Biochemist: The target is an IDEAL domain-containing protein from Bacillales: MVVVKSVHIDGERIHVFNSAIYIFESNLGFTLELDLIVSEVVLKKYKNEDNLIIEVELEDNRIIHSIMHVKSLPGGLPQLNLFCELDDLNDYENVKFVNENDSWFPNIEEGITLEEIRKVEMPIEAVNVKLNLPIDQVEWLKNQKKKDLNELFRDFIYDYWKKQKVDS

The starting nanobody, numbered sequentially like the target, is: EVQLVESGGGLVQPGGSLRLSCAASGGSIRNDVIGWFRQAPGKEREFVAAINLFSGSTAYADSVKGRFTISADNSKNTAYLQMNSLKPEDTAVYYCAKRFRHKYDDWGQGTLVTVSS

A model of the two together, with the target as the first chain:
Amino acid sequence: MVVVKSVHIDGERIHVFNSAIYIFESNLGFTLELDLIVSEVVLKKYKNEDNLIIEVELEDNRIIHSIMHVKSLPGGLPQLNLFCELDDLNDYENVKFVNENDSWFPNIEEGITLEEIRKVEMPIEAVNVKLNLPIDQVEWLKNQKKKDLNELFRDFIYDYWKKQKVDS
Amino acid sequence: EVQLVESGGGLVQPGGSLRLSCAASGGSIRNDVIGWFRQAPGKEREFVAAINLFSGSTAYADSVKGRFTISADNSKNTAYLQMNSLKPEDTAVYYCAKRFRHKYDDWGQGTLVTVSS
């Protein structure tokens, strides 16, 4: 069974925490399937795209270039499925076959935690908080650029967490 | 989660035609496989037709080849089954389903098709 070495999506090398590559056989023909555990940032970036330009390097040094479709997979970890129909199988020697009658499917989540993924790439989300502050602080905040406030609060919160661990 | 709702079933005479619809909500089916299945009274559910919405490739059960045509309209998030030259043995409840990996696991509630004189 062949193993994935690296993946590029639209020219960007992505960090893959685990993967499976296989050929799915059905009454509709063959599809090349690539399941990837990725960061939440990568998932959000690509999951809603129509078509992606994919380069897959296999551990046996084969390089697959393809335009693939994308969907997210349900699970405890952020996952993408990249897939395309195959006209022939000549370039895919030793890639595992899975068919409609197989009960087996790759489990690529084992041994990986969301915390480990977030150490590599932490997603950023918006949050709204209503604060009652002294008027001089409110006036100062209103004059700041959003980028500067984001950096201030992020650094302050990390510093505060670090202090709490030391003092407690 | 995608929800599928079938429509278009009814009573039709032998040799007649019906078009079934499978409308999806709660998510796009544009990169999915949609299948039609049917279950006649007292029989096992059987495969009728399937379509890859991302490529347009189709498959049919031998019993319906040349008579049934599966299609889709991605702008309406809907798959269709055109059934022509209907026979009494086509009488069944027809279900649409979305394939996840190797299994069809999101099913509609079904629509009854009766082919009778």

Structural biologist: Every structure and binding effect here is computed rather than measured.

Biochemist: What happens with p.Ile51Phe and p.Ser57Tyr in the nanobody's CDR2?

Structural biologist: Ile51 grazes target Leu28, and Ser57 hydrogen-bonds to target Glu85. The pair is predicted to diminish binding sharply. No reliable binding mode emerges, perhaps because the rings crowd the loop.

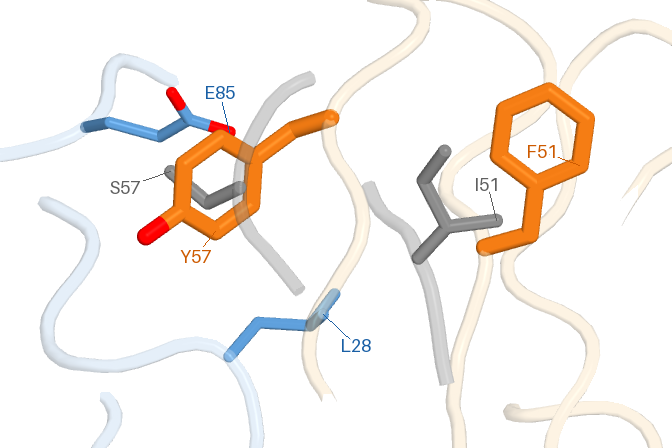
Mutations p.Ile51Phe and p.Ser57Tyr beside target Leu28 and Glu85, with old side chains gray, new ones orange and target residues blue. The close-ups each come from a single predicted structure, whose polar contacts are dashed; some don't hold up in repeat predictions, and the text doesn't count them.

Biochemist: And p.Arg30Lys with p.Val33Ala, in CDR1?

Structural biologist: Arg30 forms a salt bridge with target Asp50, while Val33 rests on target Leu28. Together the mutations are predicted to boost binding, making this the best design so far. Lys30 keeps the bridge and Ala33 only brushes Leu28, so the contacts don't explain the gain.

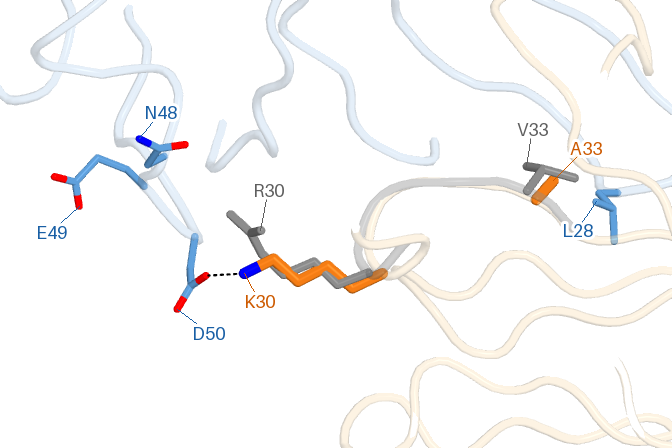
Mutations p.Arg30Lys and p.Val33Ala with target Leu28 and Asp50.

Biochemist: On that background, what about p.Asn31Arg, p.Asn52Lys, p.Leu53Gly and p.Phe100Asp?

Structural biologist: Asn31 hydrogen-bonds to the target's Val70 backbone and touches its Phe83. Asn52 contacts target Leu28 and hydrogen-bonds to Glu85, Leu53 has no steady partner, and CDR3's Phe100 lies against target Leu73 and Pro74. The set is predicted to diminish binding greatly. Docking becomes uncertain; aspartate seems ill-suited to that nonpolar patch, though it isn't tested alone.

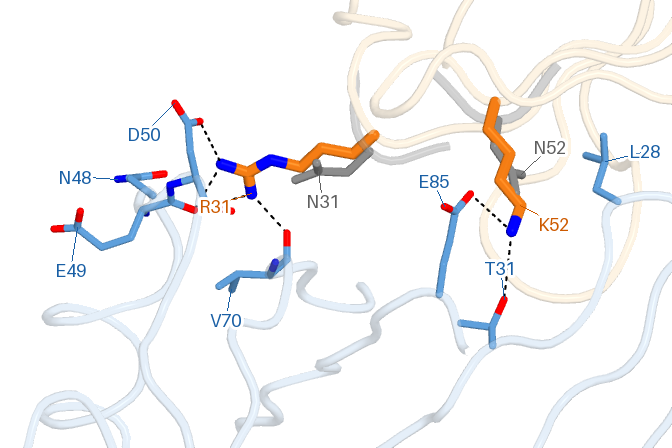
Mutations p.Asn31Arg and p.Asn52Lys near target Leu28, Val70 and Glu85.

Biochemist: What do p.Ile34Val and p.Asn52His do?

Structural biologist: Ile34 makes no lasting target contact, while Asn52 meets target Leu28 and Glu85. They are predicted to diminish binding steeply. His52 touches both without the hydrogen bond, and Lys30 and Asn31 lose their partners, suggesting CDR1 shifts.

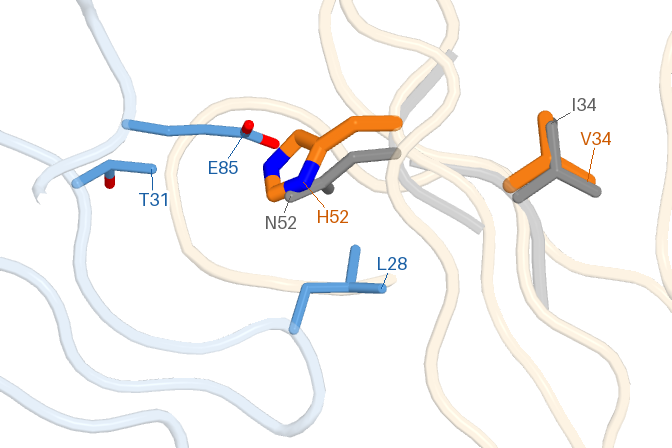
Mutations p.Ile34Val and p.Asn52His with target Leu28 and Glu85.

Biochemist: Suppose p.Asn52His comes with p.Leu53Gly instead?

Structural biologist: Again Asn52's bond to target Glu85 is at stake, while Leu53 holds nothing steadily. This too is predicted to diminish binding heavily, with no dependable placement. Glycine may loosen CDR2.

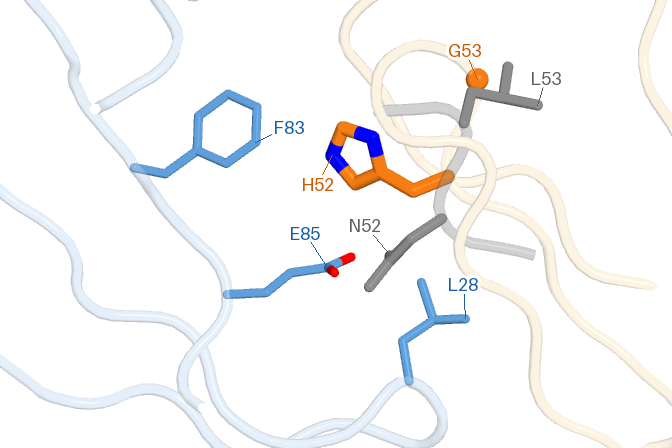
Mutations p.Asn52His and p.Leu53Gly near target Leu28, Phe83 and Glu85.

Biochemist: How about p.Ser28Thr, p.Asn31Arg, p.Asn52Leu and p.Ser57Lys?

Structural biologist: The nanobody's Ser28 has no steady partner. Asn31 holds target Val70 and Phe83, and Asn52 and Ser57 hydrogen-bond to target Glu85. The combination is predicted to diminish binding severely. Arg31 keeps the Val70 bond but trades Phe83 for target Lys71 and Ser72. Lys57 bonds to the target's Leu28 backbone, and Leu52 merely touches Glu85, so lost hydrogen bonds to that acid may matter.

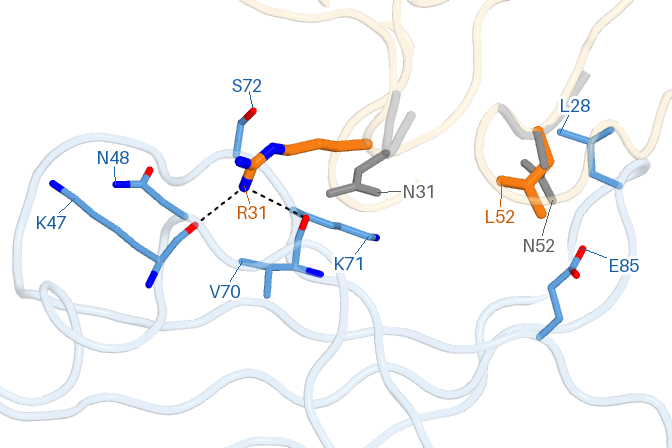
Mutations p.Asn31Arg and p.Asn52Leu with target Val70, Lys71, Ser72 and Glu85.

Biochemist: And p.Lys30Glu, p.Phe54Asn, p.Ser57His and p.His102Met?

Structural biologist: On the target, Lys30 pairs with Asp50, Phe54 covers His69 and Phe83, Ser57 bonds to Glu85, and His102 nestles against Tyr22, Phe24 and Phe105. These mutations are predicted to diminish binding drastically. No convincing complex forms; charge repulsion at Asp50 and lost aromatic packing are plausible causes.

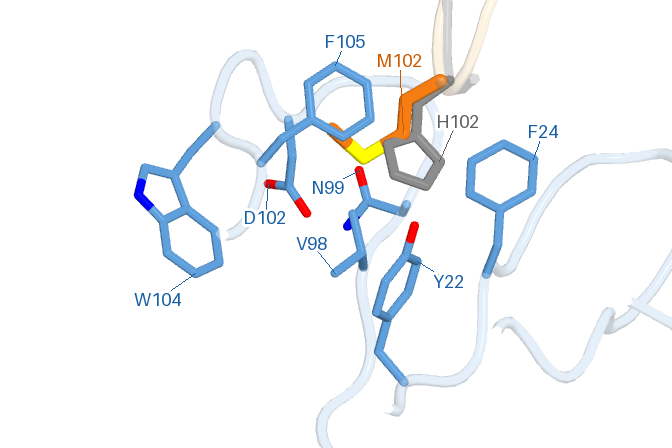
Mutation p.His102Met, laid onto the earlier design's pose, among target Tyr22, Phe24 and Phe105.

Biochemist: What of p.Asn52His, p.Ser57Lys, p.Tyr104Trp and p.Asp105Ala?

Structural biologist: Asn52 and Ser57 share target Glu85, with Asn52 also on Leu28, while CDR3's Tyr104 and Asp105 lack steady partners. The set is predicted to boost binding and becomes the best design so far. His52 now hydrogen-bonds to Glu85, Lys57 bonds to the Leu28 backbone, and both pack against those residues. Trp104 hydrogen-bonds to target Glu100. Elsewhere, framework Phe47 reaches target Asn27, though Arg101 loses its salt bridge to target Asp35. His52 and Lys57 each appeared in weaker predicted designs, so the benefit probably depends on the combination.

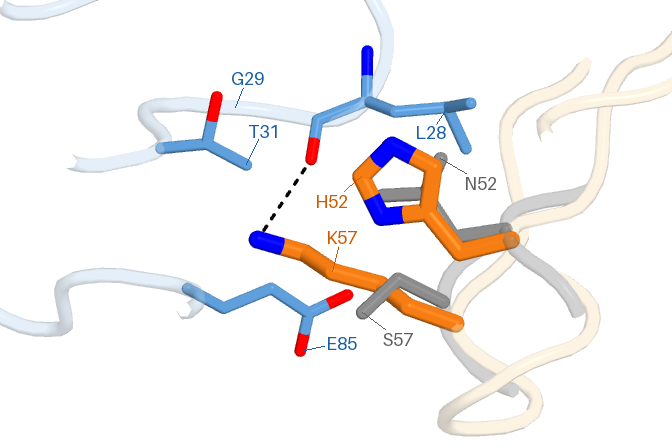
Mutations p.Asn52His and p.Ser57Lys with target Leu28 and Glu85.

Biochemist: Building on that, what about p.Ile51Tyr and p.Phe100Arg?

Structural biologist: Ile51 skims target Leu28, and Phe100 sits on target Pro74. The two are predicted to diminish binding strongly, leaving the placement unresolved. As with aspartate, a charge at position 100 may be a poor partner for proline.

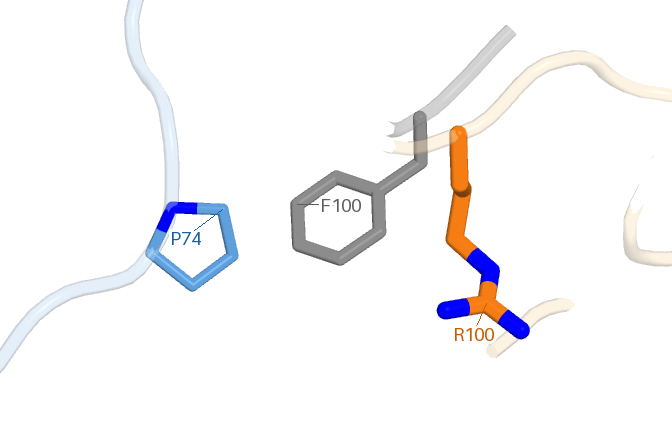
Mutation p.Phe100Arg beside target Pro74.

Biochemist: And p.Lys30Tyr with p.Arg99Asn?

Structural biologist: Lys30 pairs with target Asp50; Arg99 lies on target Phe24 and pairs with Glu100. Replacing both is predicted to diminish binding substantially. The nanobody docks differently, with Tyr30 unengaged and Asn99 bonded to the target's His65 backbone. The salt bridges probably helped orient it.

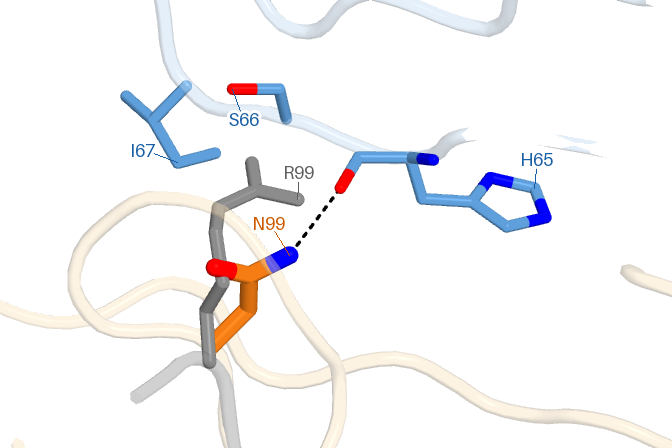
Mutation p.Arg99Asn near target His65, with the old binder laid onto the new pose.

Biochemist: What follows from p.Ala50Gly, p.Ala59Ile, p.Arg99Gly and p.Lys103Arg?

Structural biologist: Both alanines touch target Leu28, and Ala59 also meets Asn27. Arg99 holds target Phe24 and Glu100, while Lys103 bonds to the target backbone at Glu100 and Asp102. The round is predicted to diminish binding greatly. No trustworthy arrangement appears, possibly because the glycines remove packing and add flexibility.

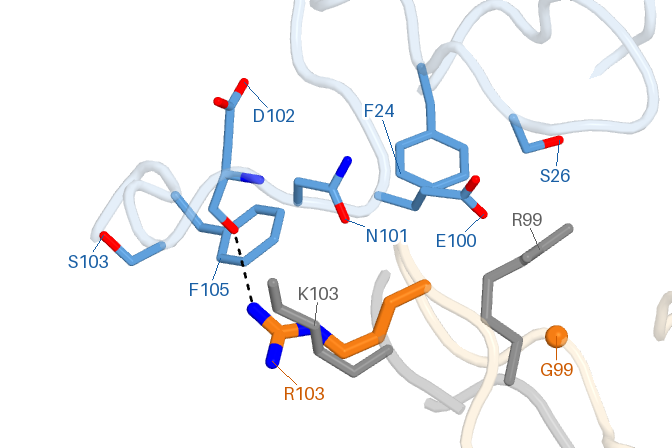
Mutations p.Arg99Gly and p.Lys103Arg near target Phe24, Glu100 and Asp102.

Biochemist: How do p.Ala33Val, p.His52Arg, p.Leu53Gly and p.Ala105Glu fare?

Structural biologist: Ala33 grazes target Leu28, His52 engages Leu28 and Glu85, and Leu53 and Ala105 have no regular partners. They are predicted to diminish binding sharply. Val33 packs on Leu28 and Arg52 forms a salt bridge with Glu85, but Phe47 and Ala50 lose target Asn27 and Leu28. Added bulk may displace that loop.

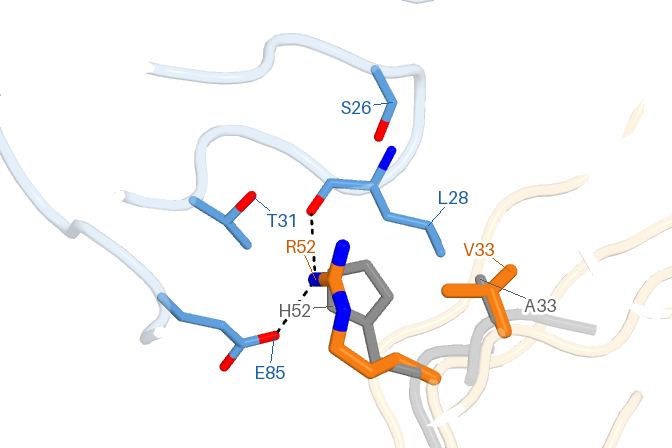
Mutations p.His52Arg and p.Ala33Val around target Leu28 and Glu85.

Biochemist: And p.His52Arg with p.Ile34Val, p.Trp104Tyr and p.Ala105Asp?

Structural biologist: His52 and Trp104 hydrogen-bond to target Glu85 and Glu100, respectively; Ile34 and Ala105 lack steady contacts. This is predicted to diminish binding by a wide margin. Arg52 again bridges to Glu85, but Tyr104 holds nothing, and Phe47, Ala59 and Arg99 lose target Asn27, Leu28 and Phe24. A new salt bridge apparently cannot offset those losses.

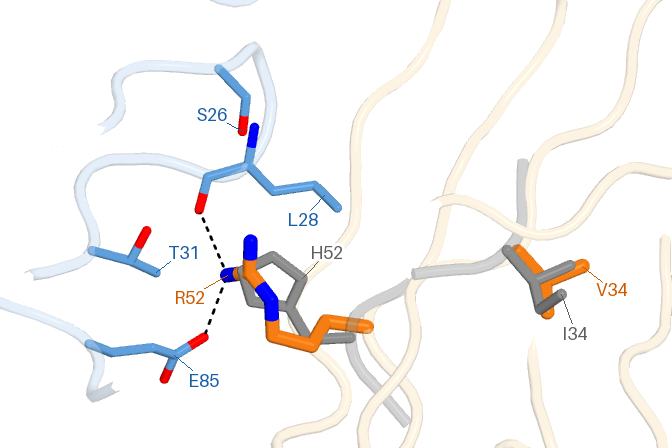
Mutations p.His52Arg and p.Ile34Val with target Leu28 and Glu85.

Biochemist: What about p.Ile51Val, p.Phe54Val, p.Ala59Ile and p.Arg99Lys?

Structural biologist: On the target, Ile51 brushes Leu28, Phe54 covers His69, Phe83 and Glu85, Ala59 meets Asn27 and Leu28, and Arg99 holds Phe24 and Glu100. The changes are predicted to diminish binding severely. The docking is unreliable, perhaps because they reshape several packing surfaces at once.

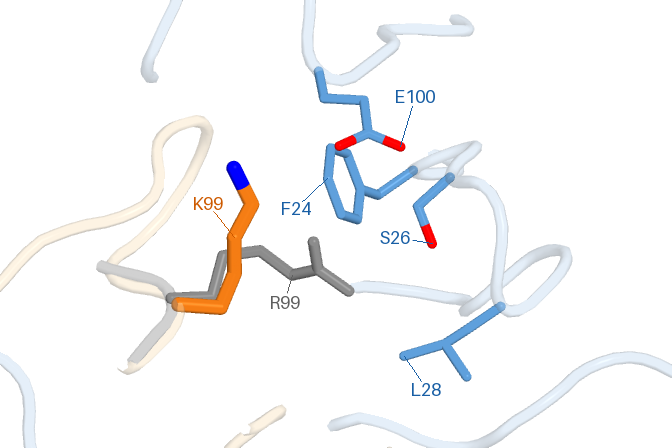
Mutation p.Arg99Lys, laid onto the earlier design's pose, near target Phe24 and Glu100.

Biochemist: And p.Phe100Tyr with p.Arg101Gln?

Structural biologist: Phe100 rests on target Pro74, and Arg101 on target Phe105. The pair is predicted to diminish binding. Both contacts persist and Tyr100 adds target Leu73, so the contacts offer no clear explanation.

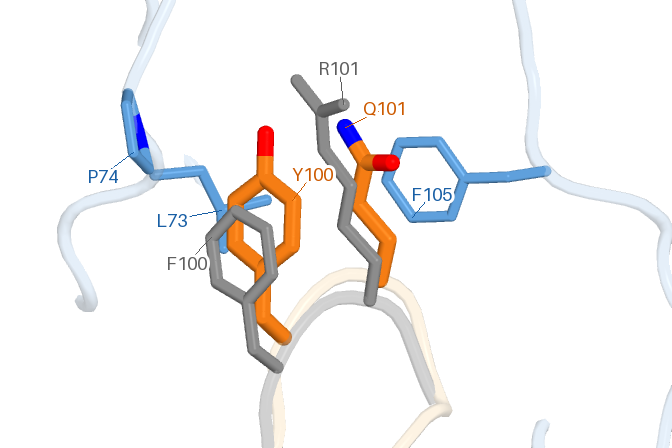
Mutations p.Phe100Tyr and p.Arg101Gln with target Leu73, Pro74 and Phe105.

Biochemist: What do p.Ser28Thr and p.His52Leu do?

Structural biologist: Ser28 has no steady partner, while His52 touches target Leu28 and hydrogen-bonds to Glu85. They are predicted to diminish binding steeply. Leu52 only leans on Glu85, and Lys57 and Ala59 lose their packing on Glu85 and Leu28, respectively. Leucine's inability to hydrogen-bond probably matters, though both its appearances include Thr28.

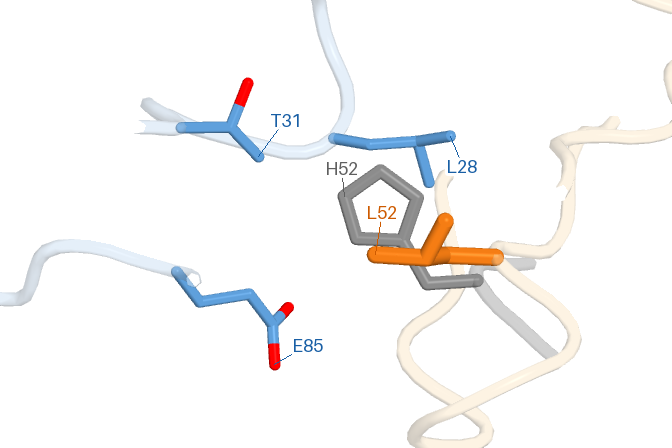
Mutation p.His52Leu beside target Leu28 and Glu85.

Biochemist: And p.Asp32Gln, p.Phe54Tyr, p.Thr58Val and p.Arg101Lys?

Structural biologist: Asp32 forms a salt bridge with target Lys71. Phe54 covers target His69, Phe83 and Glu85, Thr58 skims target Leu28, and Arg101 lies on target Phe105. The group is predicted to diminish binding heavily, with no credible complex. Losing Asp32's charge may contribute, but no variant isolates it.

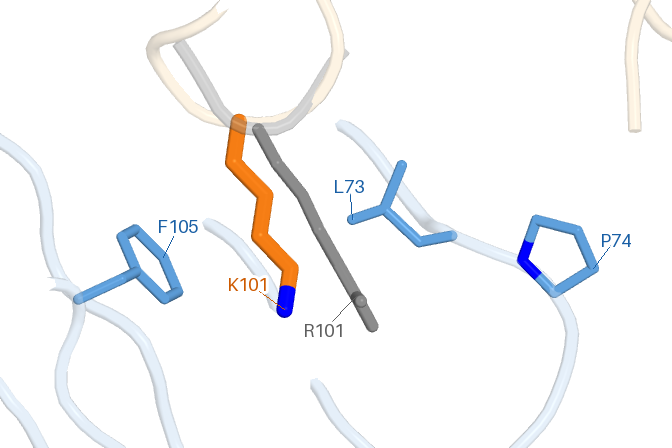
Mutation p.Arg101Lys near target Leu73, Pro74 and Phe105.

Biochemist: Which design comes out best overall?

Structural biologist: The one carrying p.Arg30Lys, p.Val33Ala, p.Asn52His, p.Ser57Lys, p.Tyr104Trp and p.Asp105Ala. It has a confidently modelled interface and is predicted to bind far better than the start: EVQLVESGGGLVQPGGSLRLSCAASGGSIKNDAIGWFRQAPGKEREFVAAIHLFSGKTAYADSVKGRFTISADNSKNTAYLQMNSLKPEDTAVYYCAKRFRHKWADWGQGTLVTVSS

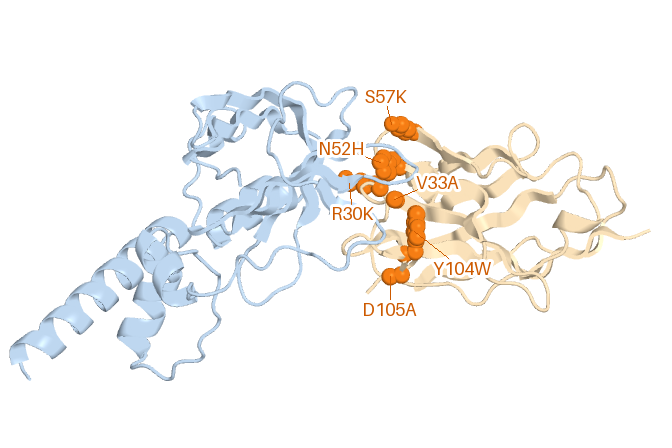
The whole final complex, with the target pale blue, the binder pale orange and side chains that differ from the start as orange spheres.

Biochemist: So what does this target want from a binder?

Structural biologist: The predictions favor small alanines at nanobody positions 33, 50 and 59 around target Leu28, and hydrogen bonding to target Glu85 from His52 and Ser55, with Lys57 alongside. In CDR1, they favor a positive residue at 30 for target Asp50, Asn31 for the Val70 backbone, and Asp32 for Lys71.

They also favor rings on ring-rich surfaces: Phe54 on target His69 and Phe83, Phe100 on Pro74, and His102 against Tyr22, Phe24 and Phe105. Arg99, Lys103 and Trp104 supply polar partners around target Glu100, while Arg101 rests on Phe105.

They disfavor leucine or arginine at nanobody position 52, aromatics at 51, glycine at 53, charge at 100, and replacing Phe54 or Arg99. Since every round combines mutations, these preferences remain inferences.